# Exploring a minibinder's interface with an archaeal Trm112p-like protein

The target, a Trm112p-like protein from Archaea: MMFRLMDLLACPICKSFPLKLLIFKKGESRKVGKPPKCEEYCGYDGKSVSELDRLHCDICAKVEIIDGMLICPSCGRWYPIEEEIPRMMPDEFREKDEELKFLKKHASAIPSEILMNGKPFHL

The starting binder, 64 residues long: QIKILDAVVRRRDGDTYPVNLEFSEDEDGNPIVRRKPSDDLEAFEAVLEGLGIDLEDVTIEVEN

Co-folded model of the target and the binder:
């Protein structure tokens, strides 16, 4: 997943935009060519494009987000990023034991509010 | 190995669009992206851009 997706992704439940991003593991992108351009939200700087005096798209485009978490600031739901893929499934398709395993695996990197009170599952 | 993306994409019209993709390879290791016929094409292309995937570098298949 590149930071570009943060300009696109909304909460599947409450439709809030933008989402918050936590990165647990990153690598180098293999993509060649010009960096994609964000329209509203810069996921690299965590701000609206309109609030930025300069953009770092050349640096941004070199980063691959391997593992992480998306957080809806409106409803407190979280969504895992695993093996470069965001997983934003409805609650009824999420497996509790697998979701708790993800939280335990990354517990030191997750804010206590999400770890203890996050939706749909928490420790 | 098969990887599955589930996402909800916000477009400039203010509407949201589900995008559900499967990523695999053929026998020669060429990348395949499978999409649902119900996926919005513009949202699909935007997600591939956000993954750093050029349309010309993958084979696109439509599920039924």
């Amino acid at each position: 997943m590149m930071f570009r997706l943060m300009d696109l992704l909304a909460c599947p439940i409450c439709k809030s935009f933008p989402l918050k991003l936590l990165i647990f593991k990153k690598g180098e992108s293999r993509k060649v060519g010009k960096p994609p351009k964000c329209e509203e939200y810069c996921g690299y700087d965590g701000k609206s494009v309109s609030e930025l005096d300069r953009l770092h798209c050349d640096i941004c485009a070199k980063v691959e987000i391997i593992d992480g978490m998306l957080i809806c600031p409106s409803c407190g739901r979280w969504y895992p990023i695993e093996e470069e893929i965001p997983r934003m499934m409805p609650d009824e398709f999420r497996e509790k034991d697998e979701e708790l395993k993800f939280l335990k695996k990354h517990a030191s990197a997750i804010p206590s509010e999400i770890l203890m009170n996050g939706k749909p599952f928490h420790l | 190995q098969i990887k599955i993306l589930d996402a909800v994409v916000r477009r400039r019209d203010g509407d949201t669009y589900p995008v559900n993709l499967e990523f695999s390879e053929d026998e020669d290791g060429n990348p395949i992206v499978r999409r649902k016929p119900s996926d919005d094409l513009e949202a699909f292309e935007a997600v591939l851009e956000g993954l750093g995937i050029d349309l010309e570098d993958v084979t696109i298949e439509v599920e039924n």

The site consists mostly of loops and a helix near the target's N-terminus. The binder's first strand makes backbone hydrogen bonds with target Leu8, Ala10 and Met88, while its helix lies against target Met2, Arg4 and Leu5. All structures and binding effects described here are computed, not measured. Residues belong to the binder unless marked as the target's.

## Round 1

Thr16, on the second strand against target Lys15, changes to Phe. Predicted affinity rises, and the change is kept. The ring reaches target Ala10 as well as Lys15, probably covering more nonpolar surface.

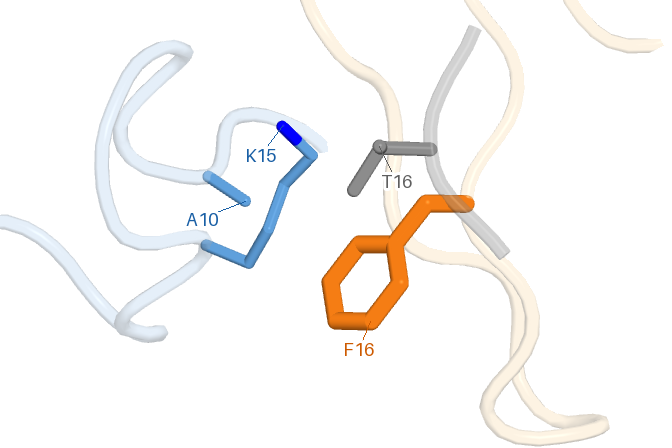
Thr16 (gray) to Phe (orange), with target Ala10 and Lys15 (blue). Here and below, any dashes link polar atoms that lie close in one sampled model; some don't hold up in repeat predictions, and the text doesn't count them.

## Round 2

Gly52, in a loop that grazes target Met2 and Lys31, changes to Trp. The result is inferior by the score, so Gly stays. Trp contacts both residues and target Ala61, but the loop may need glycine's flexibility more.

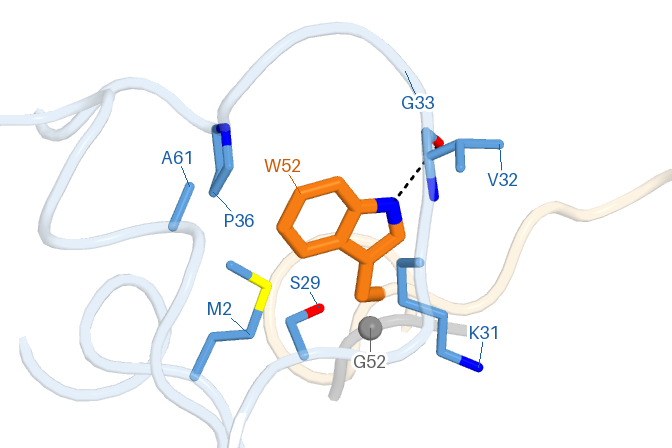
Gly52 to Trp, near target Met2, Lys31 and Ala61.

## Round 3

Val8 to Leu accompanies Phe23 to Tyr. On the first strand, Val8 touches target Pro12 and Lys15; on the second, Phe23 touches target Ile85. Predicted affinity rises sharply, and both are kept. Each retains its partners, while Arg11 gains a salt bridge to target Glu39. The longer Leu may fit more snugly, though either change could be responsible.

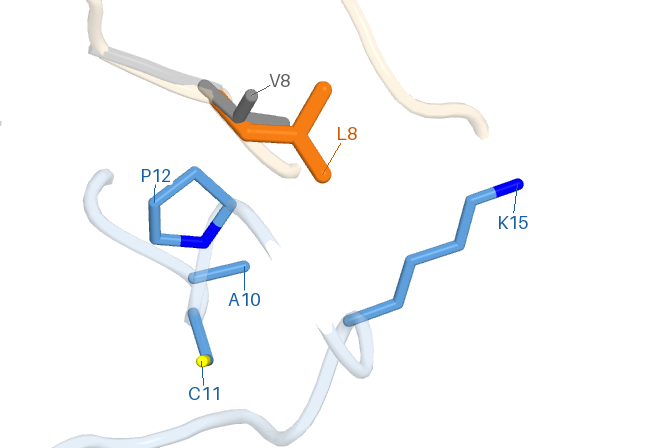
Val8 to Leu, beside target Ala10, Pro12 and Lys15.

## Round 4

Asp6 and Ala7 both change to Val, and Ala46 to Leu. Asp6 contacts target Met88 and Pro90, Ala7 grazes target Leu9, and helical Ala46 rests on target Leu8. The set is predicted to be advantageous and is carried forward.

Val6 lies against target Met88 and Met89 and adds a backbone hydrogen bond to target Pro86. Val7 meets target Leu9, Pro86 and Met88, while Leu46 keeps the same partner. Valine favors strands, which plausibly helps it cover this hydrophobic patch.

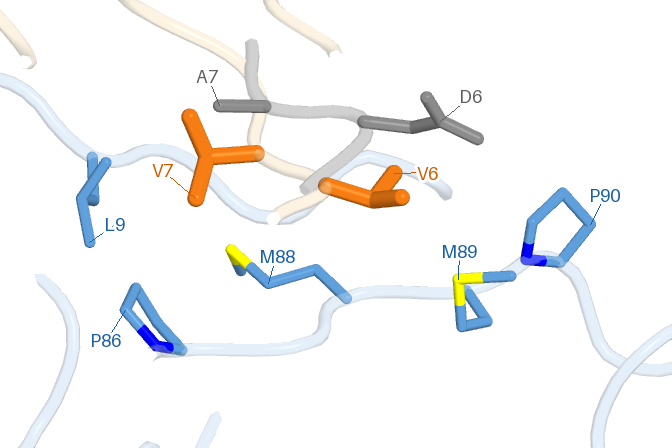
Asp6 to Val and Ala7 to Val, with target Leu9, Pro86, Met88 and Met89.

## Round 5

In the helix, Val47 changes to Tyr and Gly50 to Trp. Val47 grazes target Leu5, and Gly50 shares a backbone hydrogen bond with target Met2. Predicted affinity falls far below that of the best design so far. No reliable binding arrangement emerges, perhaps because the rings cannot fit between helix and target.

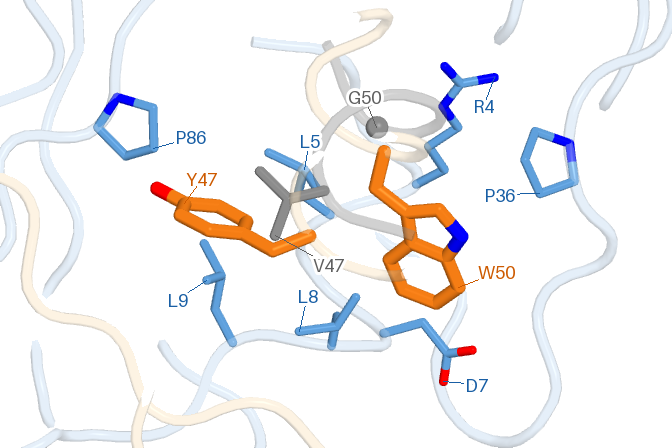
Val47 to Tyr and Gly50 to Trp, near target Arg4, Leu5 and Leu8.

## Round 6

Gly50, bonded to target Met2, now changes alone to Ala. This is predicted to be severely damaging. The bond survives and the methyl meets target Arg4 and Leu5, but Val6 and Val7 lose some packing. Even a small side chain here seems to displace the binder.

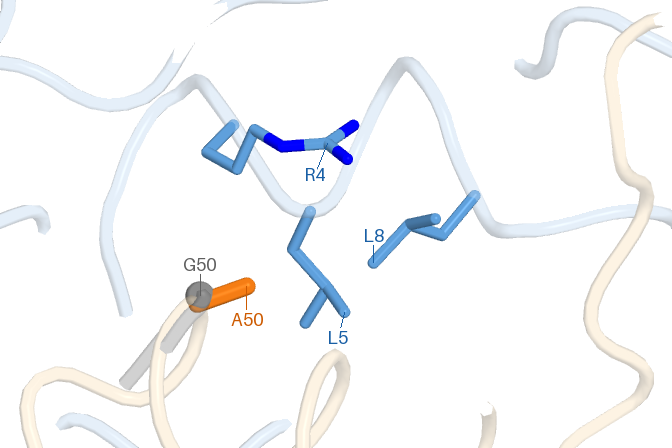
Gly50 to Ala, beside target Arg4, Leu5 and Leu8.

## Round 7

Leu5 changes to Ala, Arg12 to Pro and Glu45 to Lys. Leu5 covers target Ile85 and Pro86, loop residue Arg12 forms a salt bridge with target Glu39, and helical Glu45 has no lasting contact. The set is predicted to be tolerated, but brings no gain and is dropped. Ala5 only brushes its partners, and Pro12 touches target Glu39 and Glu40 without the bridge, suggesting that neither old side chain is essential.

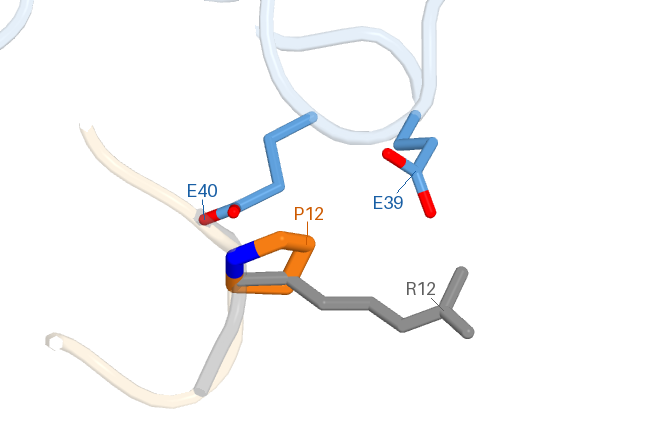
Arg12 to Pro, with target Glu39 and Glu40.

## Round 8

Val6 changes to Phe, Leu8 to Val and Phe16 to Tyr. Val6 covers target Met88 and Met89, while the other two share target Ala10 and Lys15. Predicted affinity is lower. Phe6 adds contact with target Pro90 and Tyr16 bonds to the backbone of target Lys15, but Val8 packs only against target Pro12. That shortening may outweigh the additions, though it is not isolated here.

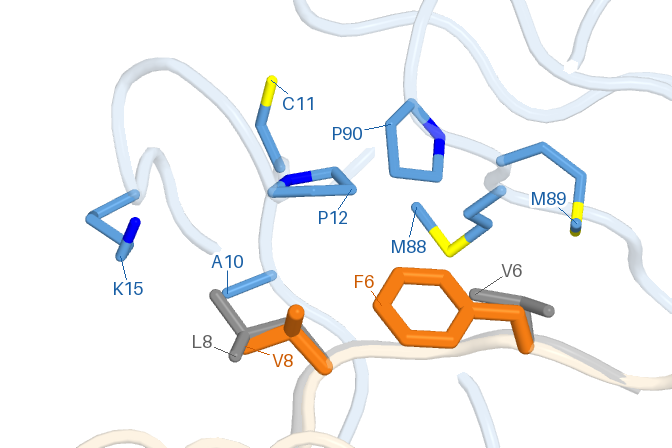
Leu8 to Val and Val6 to Phe, with target Pro12, Lys15, Met88 and Met89.

## Round 9

Gln1 changes to Glu, Lys3 to Arg and Leu8 to Asn. Gln1 grazes target Glu83, Lys3 touches target Glu83 and Ile85, and Leu8 covers target Ala10, Pro12 and Lys15. By the score, this design is far inferior. Glu1 and Arg3 form salt bridges with target Arg87 and Glu83, respectively, but Asn8 trades its packing for a hydrogen bond to target Cys11. That trade is a likely cost, as is repulsion between Arg3 and target Arg87.

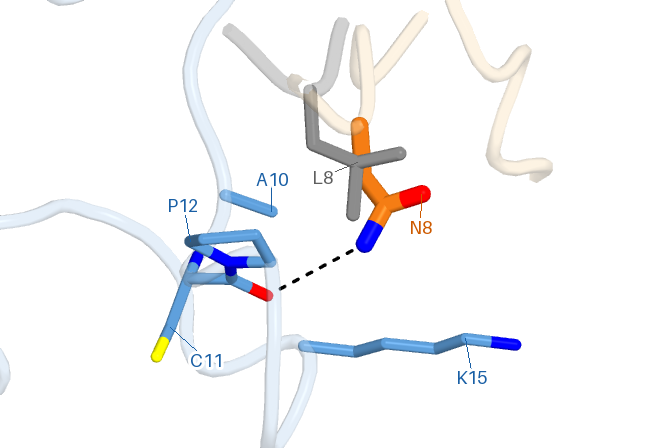
Leu8 to Asn, with target Ala10, Cys11, Pro12 and Lys15.

## Round 10

Helical Glu49, which pairs with target Arg4 and touches target Pro36, changes to Asp. Predicted affinity falls steeply. The shorter acid loses both contacts and pairs with target Lys31 instead, so reach may matter, at least in this setting.

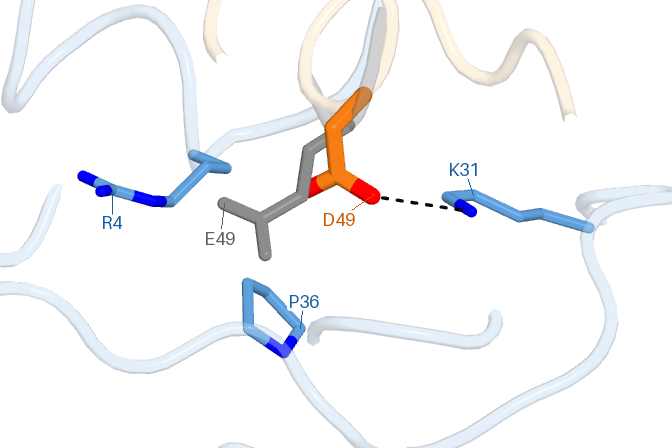
Glu49 to Asp, among target Arg4, Lys31 and Pro36.

## Round 11

Asp13, a loop residue without a steady partner, changes to Ser, and Gly50, bonded to target Met2, to Ala. The pair is predicted to be damaging. Ala50 again meets target Arg4 and Leu5, and Glu49 loses its contacts, consistent with crowding.

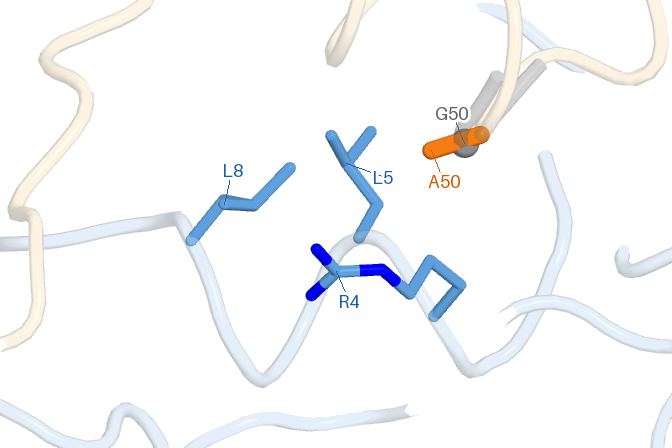
Gly50 to Ala, near target Arg4, Leu5 and Leu8.

## Round 12

Leu8, lying over target Ala10, Pro12 and Lys15, changes to Glu. Predicted affinity is much lower. Glu keeps the backbone bond but packs only against target Lys15. A charged group probably suits this largely nonpolar patch poorly, despite the nearby lysine.

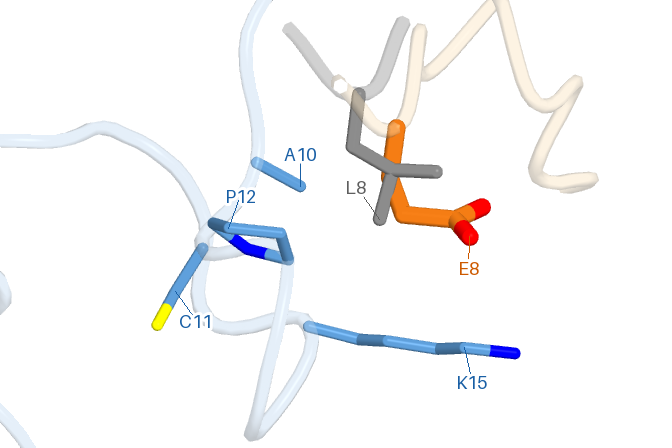
Leu8 to Glu, with target Ala10, Pro12 and Lys15.

## Round 13

Lys3, against target Glu83 and Ile85, changes to Arg, and Asn64, with no stable contact, to Gln. Predicted affinity is essentially unchanged, and neither is kept. Arg3 adds a salt bridge to target Glu83, perhaps worth little in competition with water.

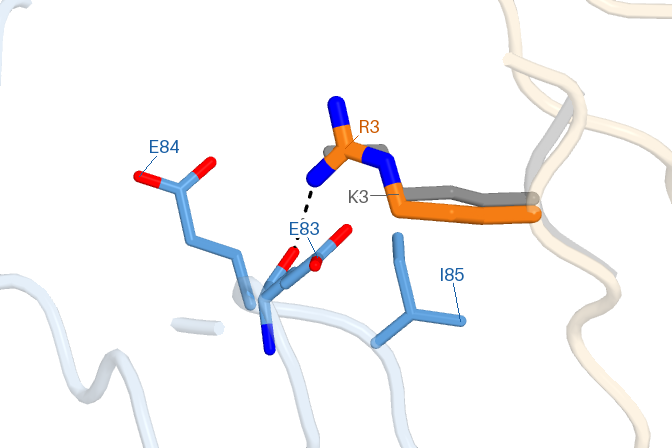
Lys3 to Arg, beside target Glu83, Glu84 and Ile85.

## Round 14

Leu51, in the helix against target Ile85, changes to Phe. The design is far inferior by the score. The ring also reaches target Met1, Leu5 and Pro86, while Lys3 loses its hydrogen bond to target Glu83. These contacts do not clearly explain so large a drop.

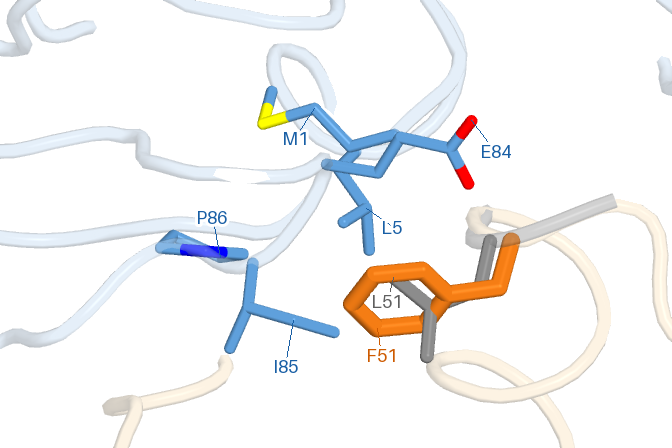
Leu51 to Phe, among target Met1, Leu5, Ile85 and Pro86.

## Round 15

Lys3 to Arg joins Gly50 to Ala, at positions touching target Glu83 and Met2, respectively. Predicted affinity falls sharply. Arg3 makes its salt bridge, but Ala50 meets target Arg4 and Leu5, and Val6 and Val7 again lose packing. Rounds 6 and 13 point to Ala50 as the cause.

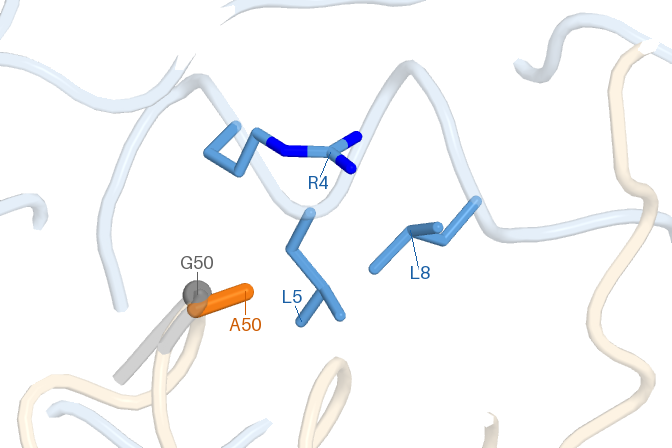
Gly50 to Ala, with target Arg4, Leu5 and Leu8.

## Round 16

Val6, against target Met88 and Met89, changes back to Asp. The reversal is predicted to be damaging. Asp rests on target Pro90 instead and loses the backbone bond to target Pro86, suggesting that Val6 contributes to the gain in round 4.

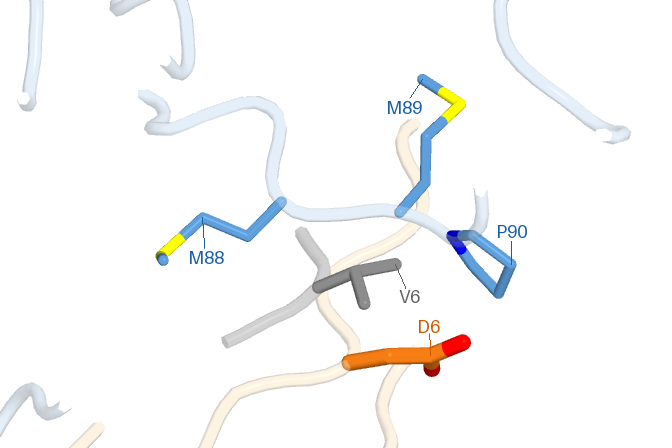
Val6 to Asp, beside target Met88, Met89 and Pro90.

## Round 17

Glu49, paired with target Arg4, changes to Asp, and Gly50, bonded to target Met2, to Ala. Predicted affinity is far lower. Asp49 turns to target Lys31, Ala50 meets target Arg4 and Leu5, and Val6 and Val7 lose packing, probably through the same crowding as before.

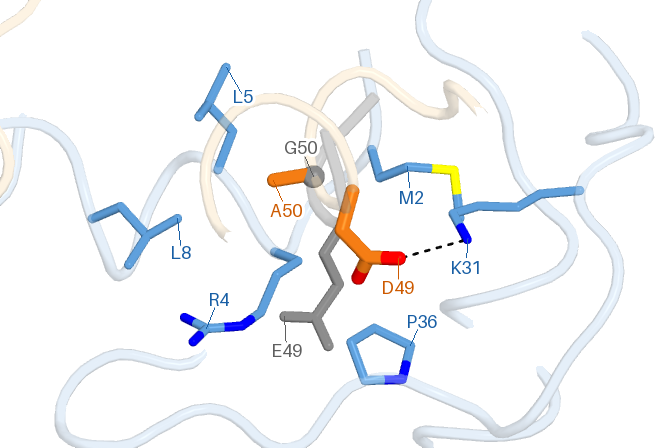
Glu49 to Asp and Gly50 to Ala, near target Met2, Arg4, Leu5 and Lys31.

## Round 18

Leu5, on target Ile85 and Pro86, changes to Arg. This is predicted to be very damaging. Arg5 makes a backbone bond with target Met88, Ile2 and Ile4 move onto target Ile85, and Lys3 loses its contacts. The strand appears to shift, perhaps to keep the charge off a hydrophobic surface.

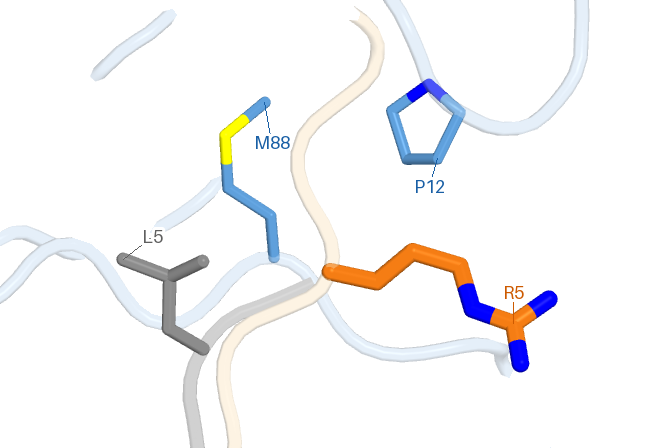
Leu5 to Arg, with the old binder overlaid on the new pose, near target Pro12 and Met88.

## Round 19

Arg12 changes to Pro, Phe44 to Val and Glu49 to Asp. Arg12 pairs with target Glu39 and Glu49 with target Arg4, while helical Phe44 has no steady contact. Predicted affinity stays about level, and the set is not kept. Pro12 still touches target Glu39, and Asp49 again pairs with target Lys31. The contacts do not explain why the penalty of round 10 disappears.

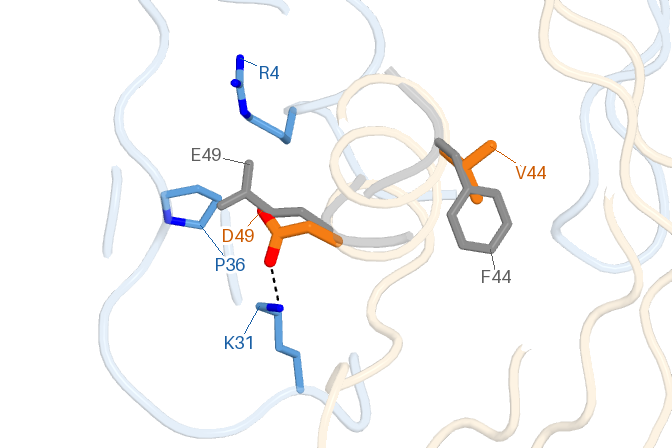
Glu49 to Asp and Phe44 to Val, with target Arg4, Lys31 and Pro36.

## What this target wants

The best design overall comes from round 4: QIKILVVLVRRRDGDFYPVNLEYSEDEDGNPIVRRKPSDDLEAFELVLEGLGIDLEDVTIEVEN

It carries Val6, Val7, Leu8, Phe16, Tyr23 and Leu46. Its interface is confidently modelled, and its predicted affinity is far higher than the starting binder's.

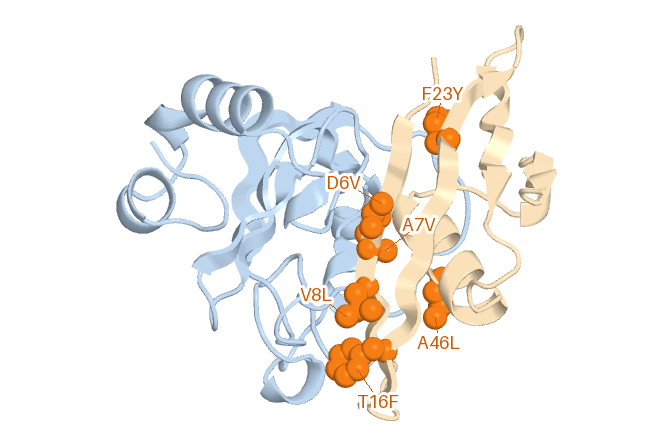
The final complex, with the target pale blue, the binder pale orange and changed side chains as orange spheres.

The predictions favor a first strand that hydrogen-bonds to the target's backbone and carries hydrophobic side chains: valines at 6 and 7 near target Pro86 and Met88, and leucine at 8 over target Ala10 and Pro12. An aromatic ring at 16 extends that cover. Tyr23 and Leu46 fit against target Ile85 and Leu8, though neither is tested alone.

In the helix, they favor glycine at 50, leucine over phenylalanine at 51 and, depending on context, glutamate at 49. Salt bridges from positions 3 and 12 seem to add little. The predictions argue against any side chain at 50, tryptophan at 52, arginine at 5, aspartate at 6, and polar or charged residues at 8.